# A nanobody interface with a periplasmic divalent cation tolerance protein

Target, the periplasmic divalent cation tolerance protein from Acidobacteriota: MVMTTVGSEEQAVVIADALVNKKVAACVNIIPSIRSIYRFKGKVWDDEEYLLIIKSTENNYSEIEKTITELHNYEIPEILSFPMEKGSRNFLNWIEESVL

Starting nanobody, numbered sequentially along the chain: QVQLQESGGGLVQAGGSLRLSCAASEHTFSTKAMGWFRQAPGKEREFVAAITSRNDRTYYADSVKGRFTISRDNAKRTQYLQMSSLKPEDTAVYYCAALIVPRNHYEEELVDYWGQGTQVTVSS

The two are predicted to dock like this:
């Protein structure tokens, strides 16, 4: 499972479409209206963003990261990978069958 | 050492065009966003435009959208600001800037390197 954040719905859709069309993601959820509070260069920032939850397999991570990096409009995009410890078997099988 | 070198300022009539240039070191040019800020007499310095180092994404202040175009030439390690449809209110000192920003917040306190500034004067 990979997570990234973007500043607009347009950016979210562009990245989600690319990942699914390349078959490096089985599914991308787009969660609007997240609130991001963070420190950068001595200041605390407070932004509204979109969260992408990307369902795929471990072997596709490098291509997912590359695709997001190429399309993302931030200088420092957030891209984080999390191993799925448990999941429903039929859904996990569908993910594996849906990606490269 | 000099990190950023601007050129191309001058006097231009309203409705006219002008191109600013800013050369940078290879390291700065490849690792940081490049941009422009401007300061009119008696005003605070404001963001004008920026272009990312990774994928050449461009950002503009609302006051210049549709009139100004920022670009970069990697071989020359130079970024350009093409200014068109110039207005007297565009009169300012224009500063080249190199910066890394969070979430596209192109704010002056985030600038790592400034140029010396080049004067642009738009006559009515």

All structures and binding effects are computed, and none has been tested experimentally.

## CDR3 and the rim of the site

The design containing Glu107 to Leu is predicted to bind more loosely than its parent, the starting nanobody. In CDR3, Glu107 forms a salt bridge with target Lys43 and rests against target Trp45. Leucine cannot pair with a charge, which may explain the loss, although the variant has no reliable pose.

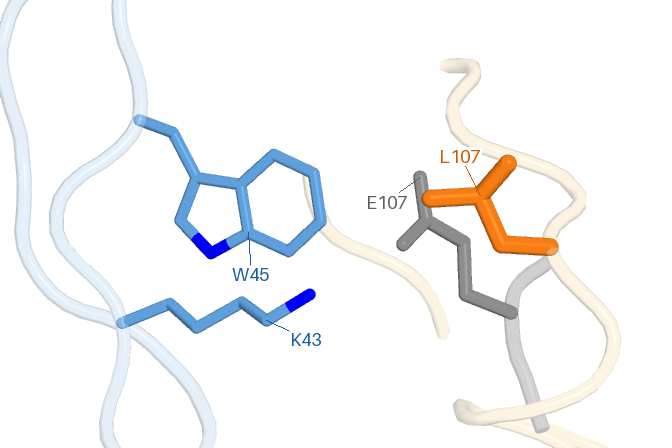
Glu107 to Leu near target Lys43 and Trp45, with the old side chain gray, the new one orange and target residues blue. In every panel, a dashed line is a polar contact in that particular model; some don't hold up in repeat predictions, and the text doesn't count them.

The modeled outcome of Tyr59 to Trp with His105 to Glu is a loss. Tyr59 in CDR2 hydrogen-bonds to the backbone of target Asn73, while His105 in CDR3 lies against target Trp45 and hydrogen-bonds to Asp47. Glutamate could repel that aspartate, but the new arrangement is uncertain and neither substitution is isolated.

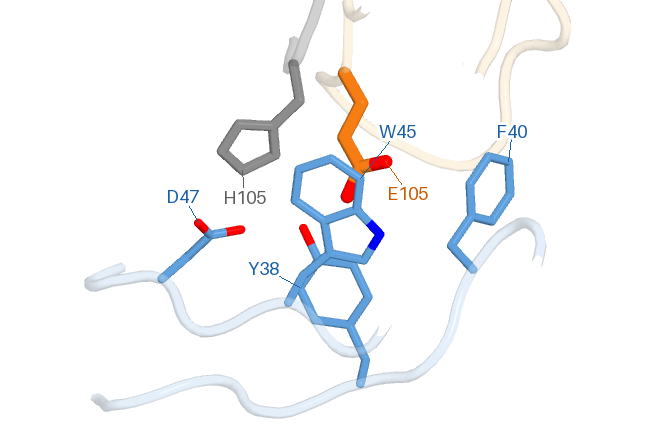
His105 to Glu, overlaid on the parent's pose, near target Tyr38, Phe40, Trp45 and Asp47.

Against the parent, Ala33 to Asp keeps predicted affinity near baseline and is not retained. Ala33 in CDR1 touches target Glu75 and hydrogen-bonds to it through the backbone. An acid might seem unwelcome here, and without a dependable pose its tolerance is unexplained.

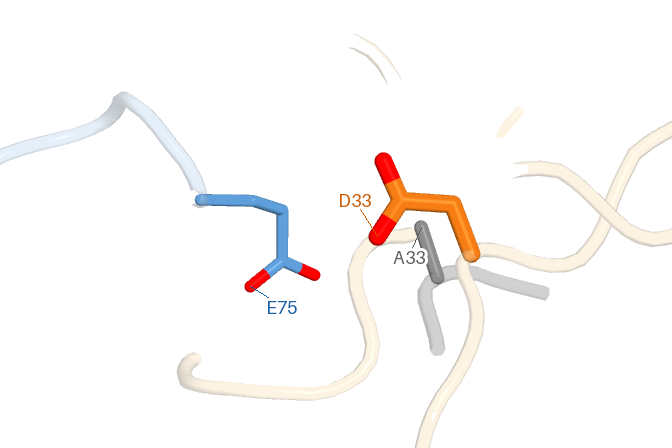
Ala33 to Asp beside target Glu75.

Once Ile100 to Ser and Leu110 to Pro are introduced, the nanobody becomes a weaker binder in the model. Both CDR3 residues hydrogen-bond through their backbones to target Lys41; Ile100 also touches target Ile76, and Leu110 touches Lys41 and Trp45. Serine offers less nonpolar surface and proline lacks a backbone NH, so either could contribute, though the variant's placement is unresolved.

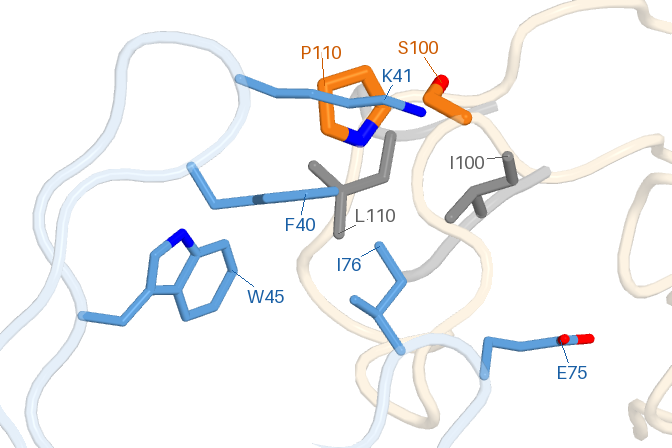
Ile100 to Ser and Leu110 to Pro, overlaid on the parent's pose, near target Phe40, Lys41, Trp45, Glu75 and Ile76.

When Pro102 to Ile enters the parent, predicted binding weakens. Pro102 nestles against Tyr38, Phe40 and Trp45, an aromatic patch on the target's strands. Isoleucine is also nonpolar but yields no convincing pose, suggesting that proline's compact ring or its restraint on CDR3 matters.

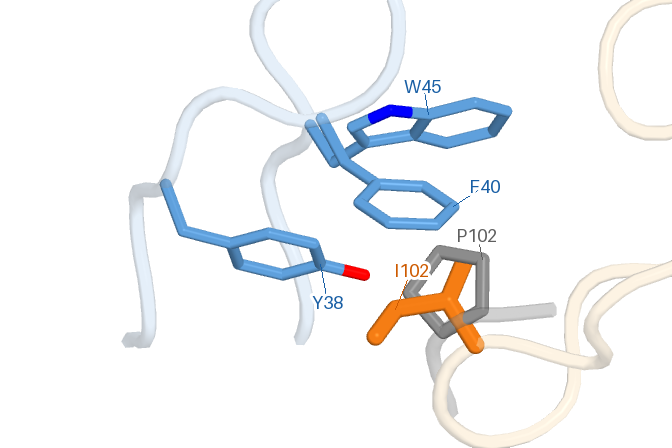
Pro102 to Ile beside target Tyr38, Phe40 and Trp45.

## The target's Lys41 and the stretch from Thr69 to Pro77

Arg54 to Phe with Asp112 to Glu makes computed binding weaker. Arg54 in CDR2 hydrogen-bonds to the backbones of target Thr69, His72, Tyr74 and Glu75 and leans on Pro77, while Asp112 in CDR3 forms a salt bridge with target Lys41. Phenylalanine's ring cannot make those bonds, and the longer glutamate may misplace the charge. With no trustworthy pose, the cause stays open.

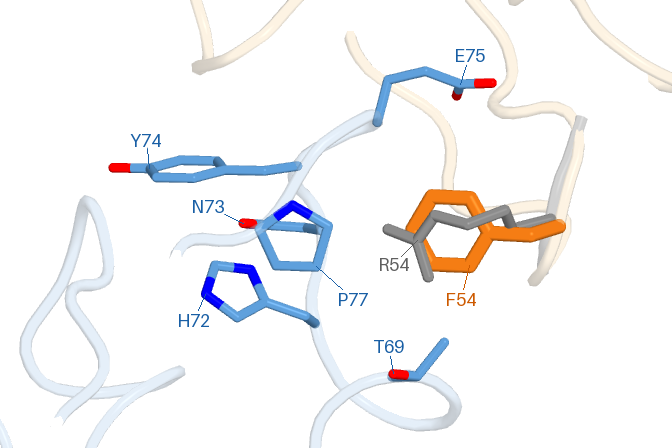
Arg54 to Phe near target Thr69, His72, Tyr74, Glu75 and Pro77.

The design containing Tyr59 to Trp and Ile100 to Asn is predicted to bind far more tightly and becomes the parent. Trp59 keeps the hydrogen bond to the backbone of target Asn73 and also lies against that residue. Asn100 keeps the backbone bond to target Lys41 but gives up contact with Ile76.

Nearby, binder Arg57 moves its hydrogen bond from the backbone of target Leu71 to that of Glu70, binder Arg54 loses its bond to target Thr69, and binder Thr52 leaves target Glu75. These shifts do not readily explain so large a gain, and neither substitution can be credited alone.

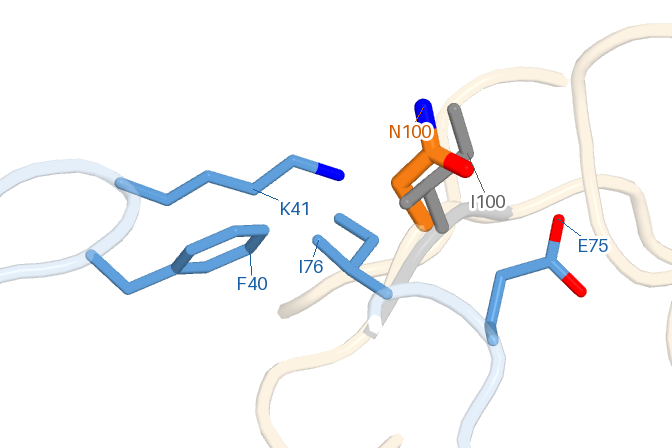
Ile100 to Asn near target Phe40, Lys41, Glu75 and Ile76.

The modeled outcome of Asn100 to Asp with His105 to Lys is a large loss. In the parent, Asn100 bonds to target Lys41 and His105 meets target Trp45 and Asp47. Both new charges look complementary, yet no reliable pose emerges. Lysine may be a poor replacement for a flat ring against tryptophan, or aspartate may be costly to shield from water.

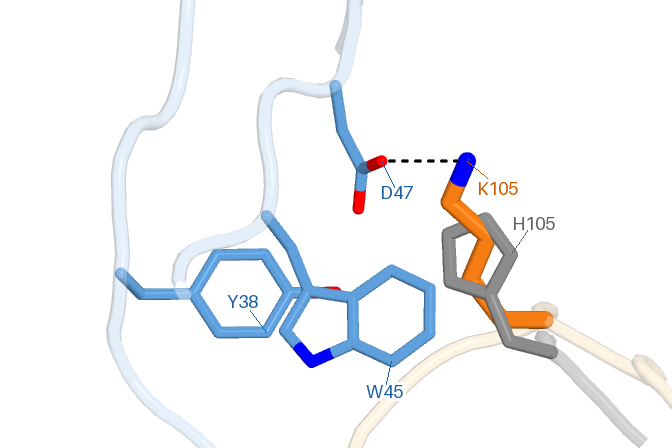
His105 to Lys near target Tyr38, Trp45 and Asp47.

Relative to the parent, His105 to Tyr with Glu107 to Asp sharply lowers predicted affinity. Both original residues touch target Trp45, and His105 also bonds to Asp47. The longer tyrosine may not preserve that geometry, and the shorter aspartate may not reach Trp45, but the modeled complex is too uncertain to tell.

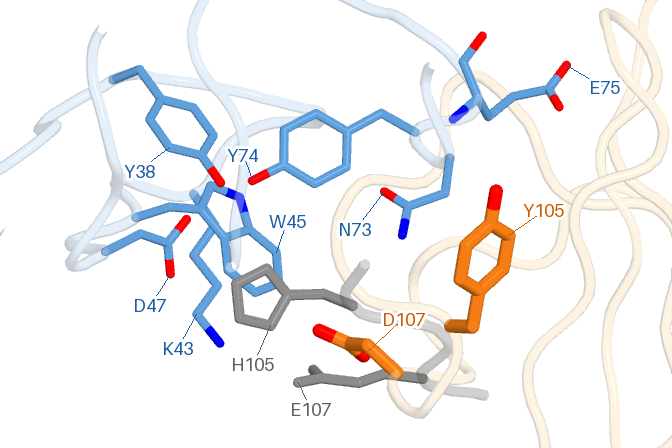
His105 to Tyr and Glu107 to Asp, overlaid on the parent's pose, near target Tyr38, Lys43, Trp45 and Asp47.

Once Asn55 to Tyr and Val101 to Phe are introduced, the nanobody is expected to be a much weaker binder. Asn55 in CDR2 hydrogen-bonds to the backbones of target Thr69, Glu70 and His72, where a helix ends. Val101 in CDR3 only grazes target Phe40, Glu75 and Ile76. The variant lacks a settled pose; losing the amide's bonds or crowding either site with a ring could be responsible.

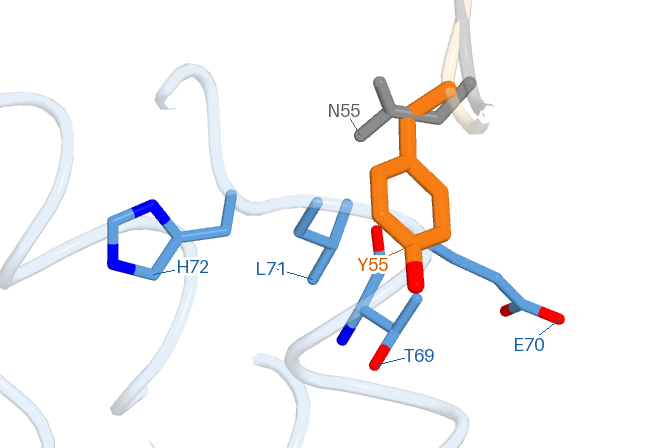
Asn55 to Tyr, overlaid on the parent's pose, near target Thr69, Glu70, Leu71 and His72.

## Around the target's Tyr74 and Glu75

When Ser53 to Leu enters the parent, predicted binding is greatly weakened. Ser53 in CDR2 holds target Glu75 with both backbone and side-chain hydrogen bonds. Leucine gives no dependable pose, plausibly because it removes the hydroxyl and puts nonpolar bulk beside a carboxylate.

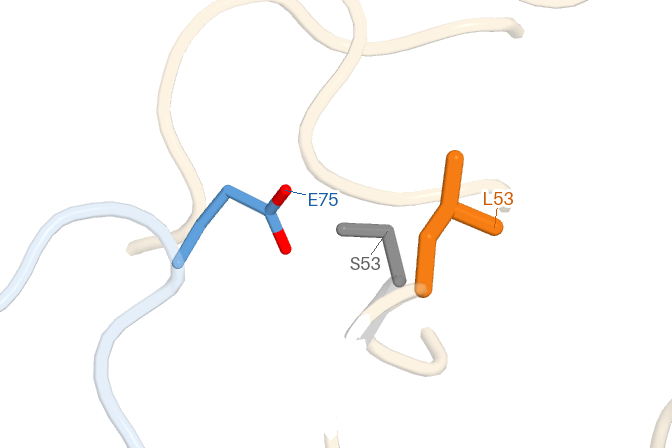
Ser53 to Leu, overlaid on the parent's pose, beside target Glu75.

Ala33 to Ser makes computed binding weaker. Serine replaces alanine's simple contact with a hydrogen bond to target Glu75, while binder Thr52 regains its contact with Glu75 and binder Arg54 its bond to target Thr69. The contacts do not explain the loss, and they show that added hydrogen bonds need not improve a design.

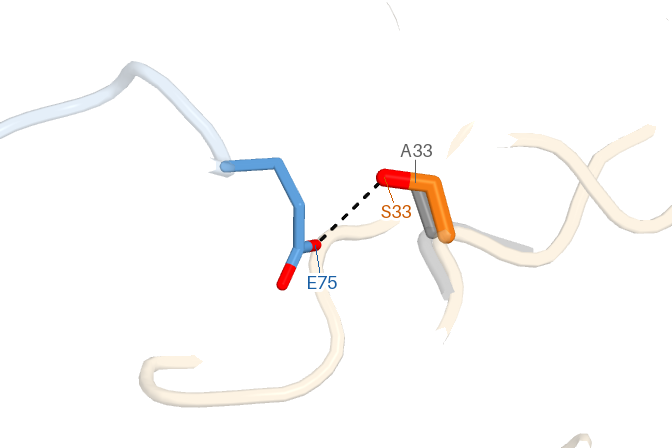
Ala33 to Ser beside target Glu75.

The design containing Asn104 to Pro is predicted to bind far more loosely. Asn104 in CDR3 only brushes target Tyr74, whereas proline sits firmly against it. Binder Val101 gains contact with target Phe40, and binder Pro102 gains a backbone bond to target Glu75. However, Pro102 leaves target Tyr38 and Trp45, and binder Trp59 loses its bond to target Asn73. The new proline probably reshapes the loop at the expense of its fit to the aromatic patch.

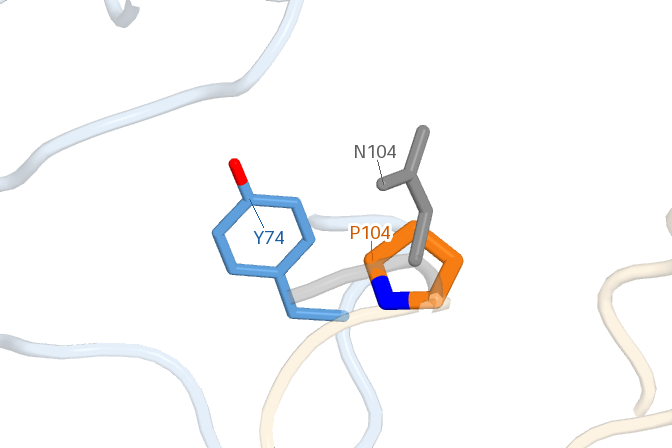
Asn104 to Pro beside target Tyr74.

The modeled outcome of Arg54 to Tyr with Asn100 to Tyr is an improvement, and both are carried forward. In the parent, Arg54 bonds only to the backbone of target Glu75. Tyr54 instead bonds to the backbone of target Tyr74 and lies against Thr69, Glu75 and Pro77. Tyr100 keeps the backbone bond to target Lys41 and adds contact with Phe40 and Ile76. Broader packing with hydrogen bonding preserved is a likely explanation, though each ring's share is unknown.

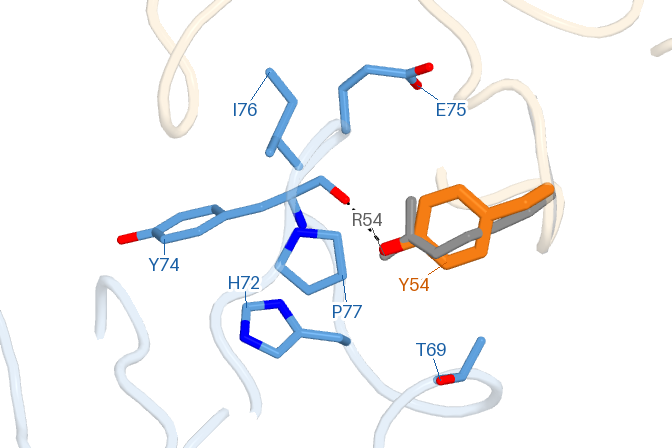
Arg54 to Tyr near target Thr69, His72, Tyr74, Glu75, Ile76 and Pro77.

## The target's strands and the flank of CDR2

With this parent as the baseline, Arg103 to Ile greatly lowers predicted affinity. Arg103 in CDR3 lies against target Tyr38 and Tyr74 and forms a salt bridge with Glu49. The variant cannot be placed reliably, but isoleucine probably lacks both the reach and the charge this site needs.

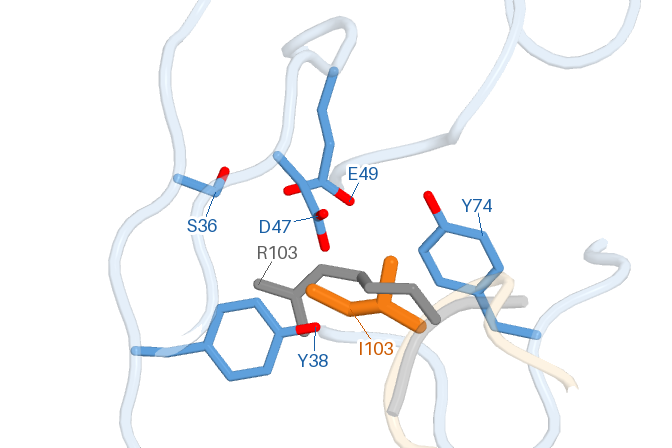
Arg103 to Ile near target Ser36, Tyr38, Asp47, Glu49 and Tyr74.

Once Arg57 to Leu and Pro102 to Leu are introduced, the nanobody becomes a far weaker binder in the model, with no clear pose. Arg57 in CDR2 bonds to the backbone of target Glu70 and touches Asn73, while Pro102 occupies the target's aromatic patch. The result agrees with the earlier loss on replacing Pro102, but removing arginine's hydrogen bond could also matter.

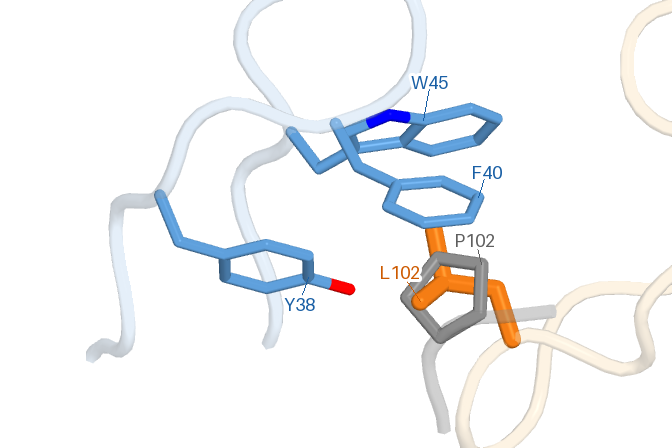
Pro102 to Leu beside target Tyr38, Phe40 and Trp45.

When Thr58 to Pro enters the parent, predicted binding improves, and the substitution is kept. Neither residue at this CDR2 position makes steady contact with the target. Binder Trp59 loses its contacts with target Asn73, while binder Asn104 gains a hydrogen bond to that residue's backbone and settles against target Tyr74. The benefit appears indirect, perhaps through a restrained backbone that changes how the loops sit.

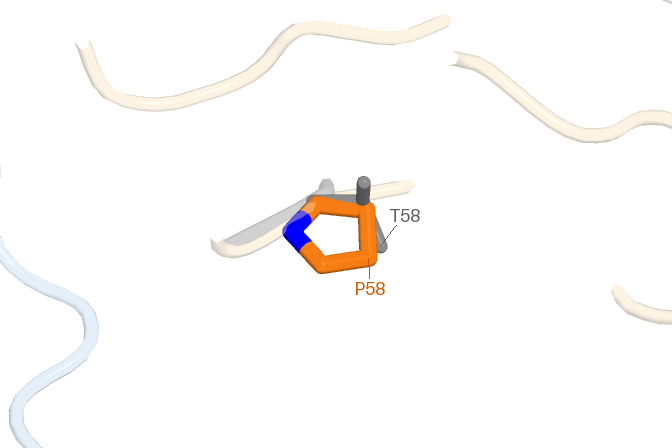
Thr58 to Pro, with no target residue close enough to be drawn.

## The interface as a whole

The best design carries Arg54 to Tyr, Thr58 to Pro, Tyr59 to Trp and Ile100 to Tyr. It has a confidently modeled interface and is predicted to bind far better than the starting nanobody.

Final sequence: QVQLQESGGGLVQAGGSLRLSCAASEHTFSTKAMGWFRQAPGKEREFVAAITSYNDRPWYADSVKGRFTISRDNAKRTQYLQMSSLKPEDTAVYYCAALYVPRNHYEEELVDYWGQGTQVTVSS

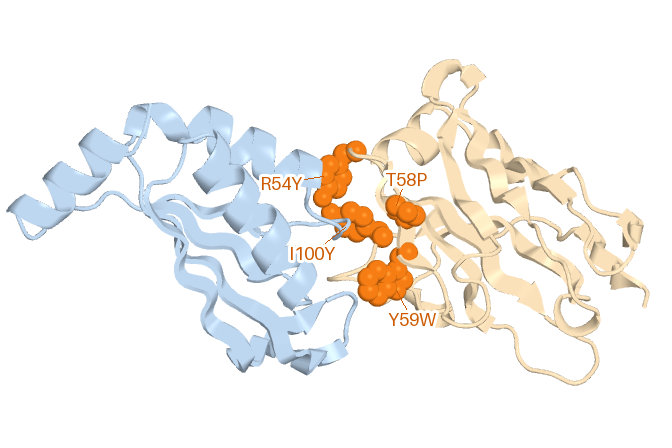
The final complex, with the target pale blue, the binder pale orange and side chains that differ from the start as orange spheres.

In CDR2, the predictions favor a small hydroxyl at Ser53 for target Glu75, with Asn55 and Arg57 bonding to the backbone at the end of the target's helix. As a pair, Tyr54 and Tyr100 supply useful ring surface near target Pro77, Phe40 and Ile76. Proline helps at binder position 58 without steadily touching the target.

In CDR3, they favor compact Pro102 on the target's aromatic patch and long, positive Arg103 at target Glu49. They also support keeping His105 and Glu107 by target Trp45, and Leu110 and Asp112 by target Lys41, although His105, Leu110 and Asp112 are varied only in pairs.

The predictions disfavor branched nonpolar side chains at binder positions 53, 102, 103 and 107, serine at 33 and proline at 104. Above all, they discourage gaining a local contact at the cost of CDR3's fit against the target's Tyr38, Phe40 and Trp45.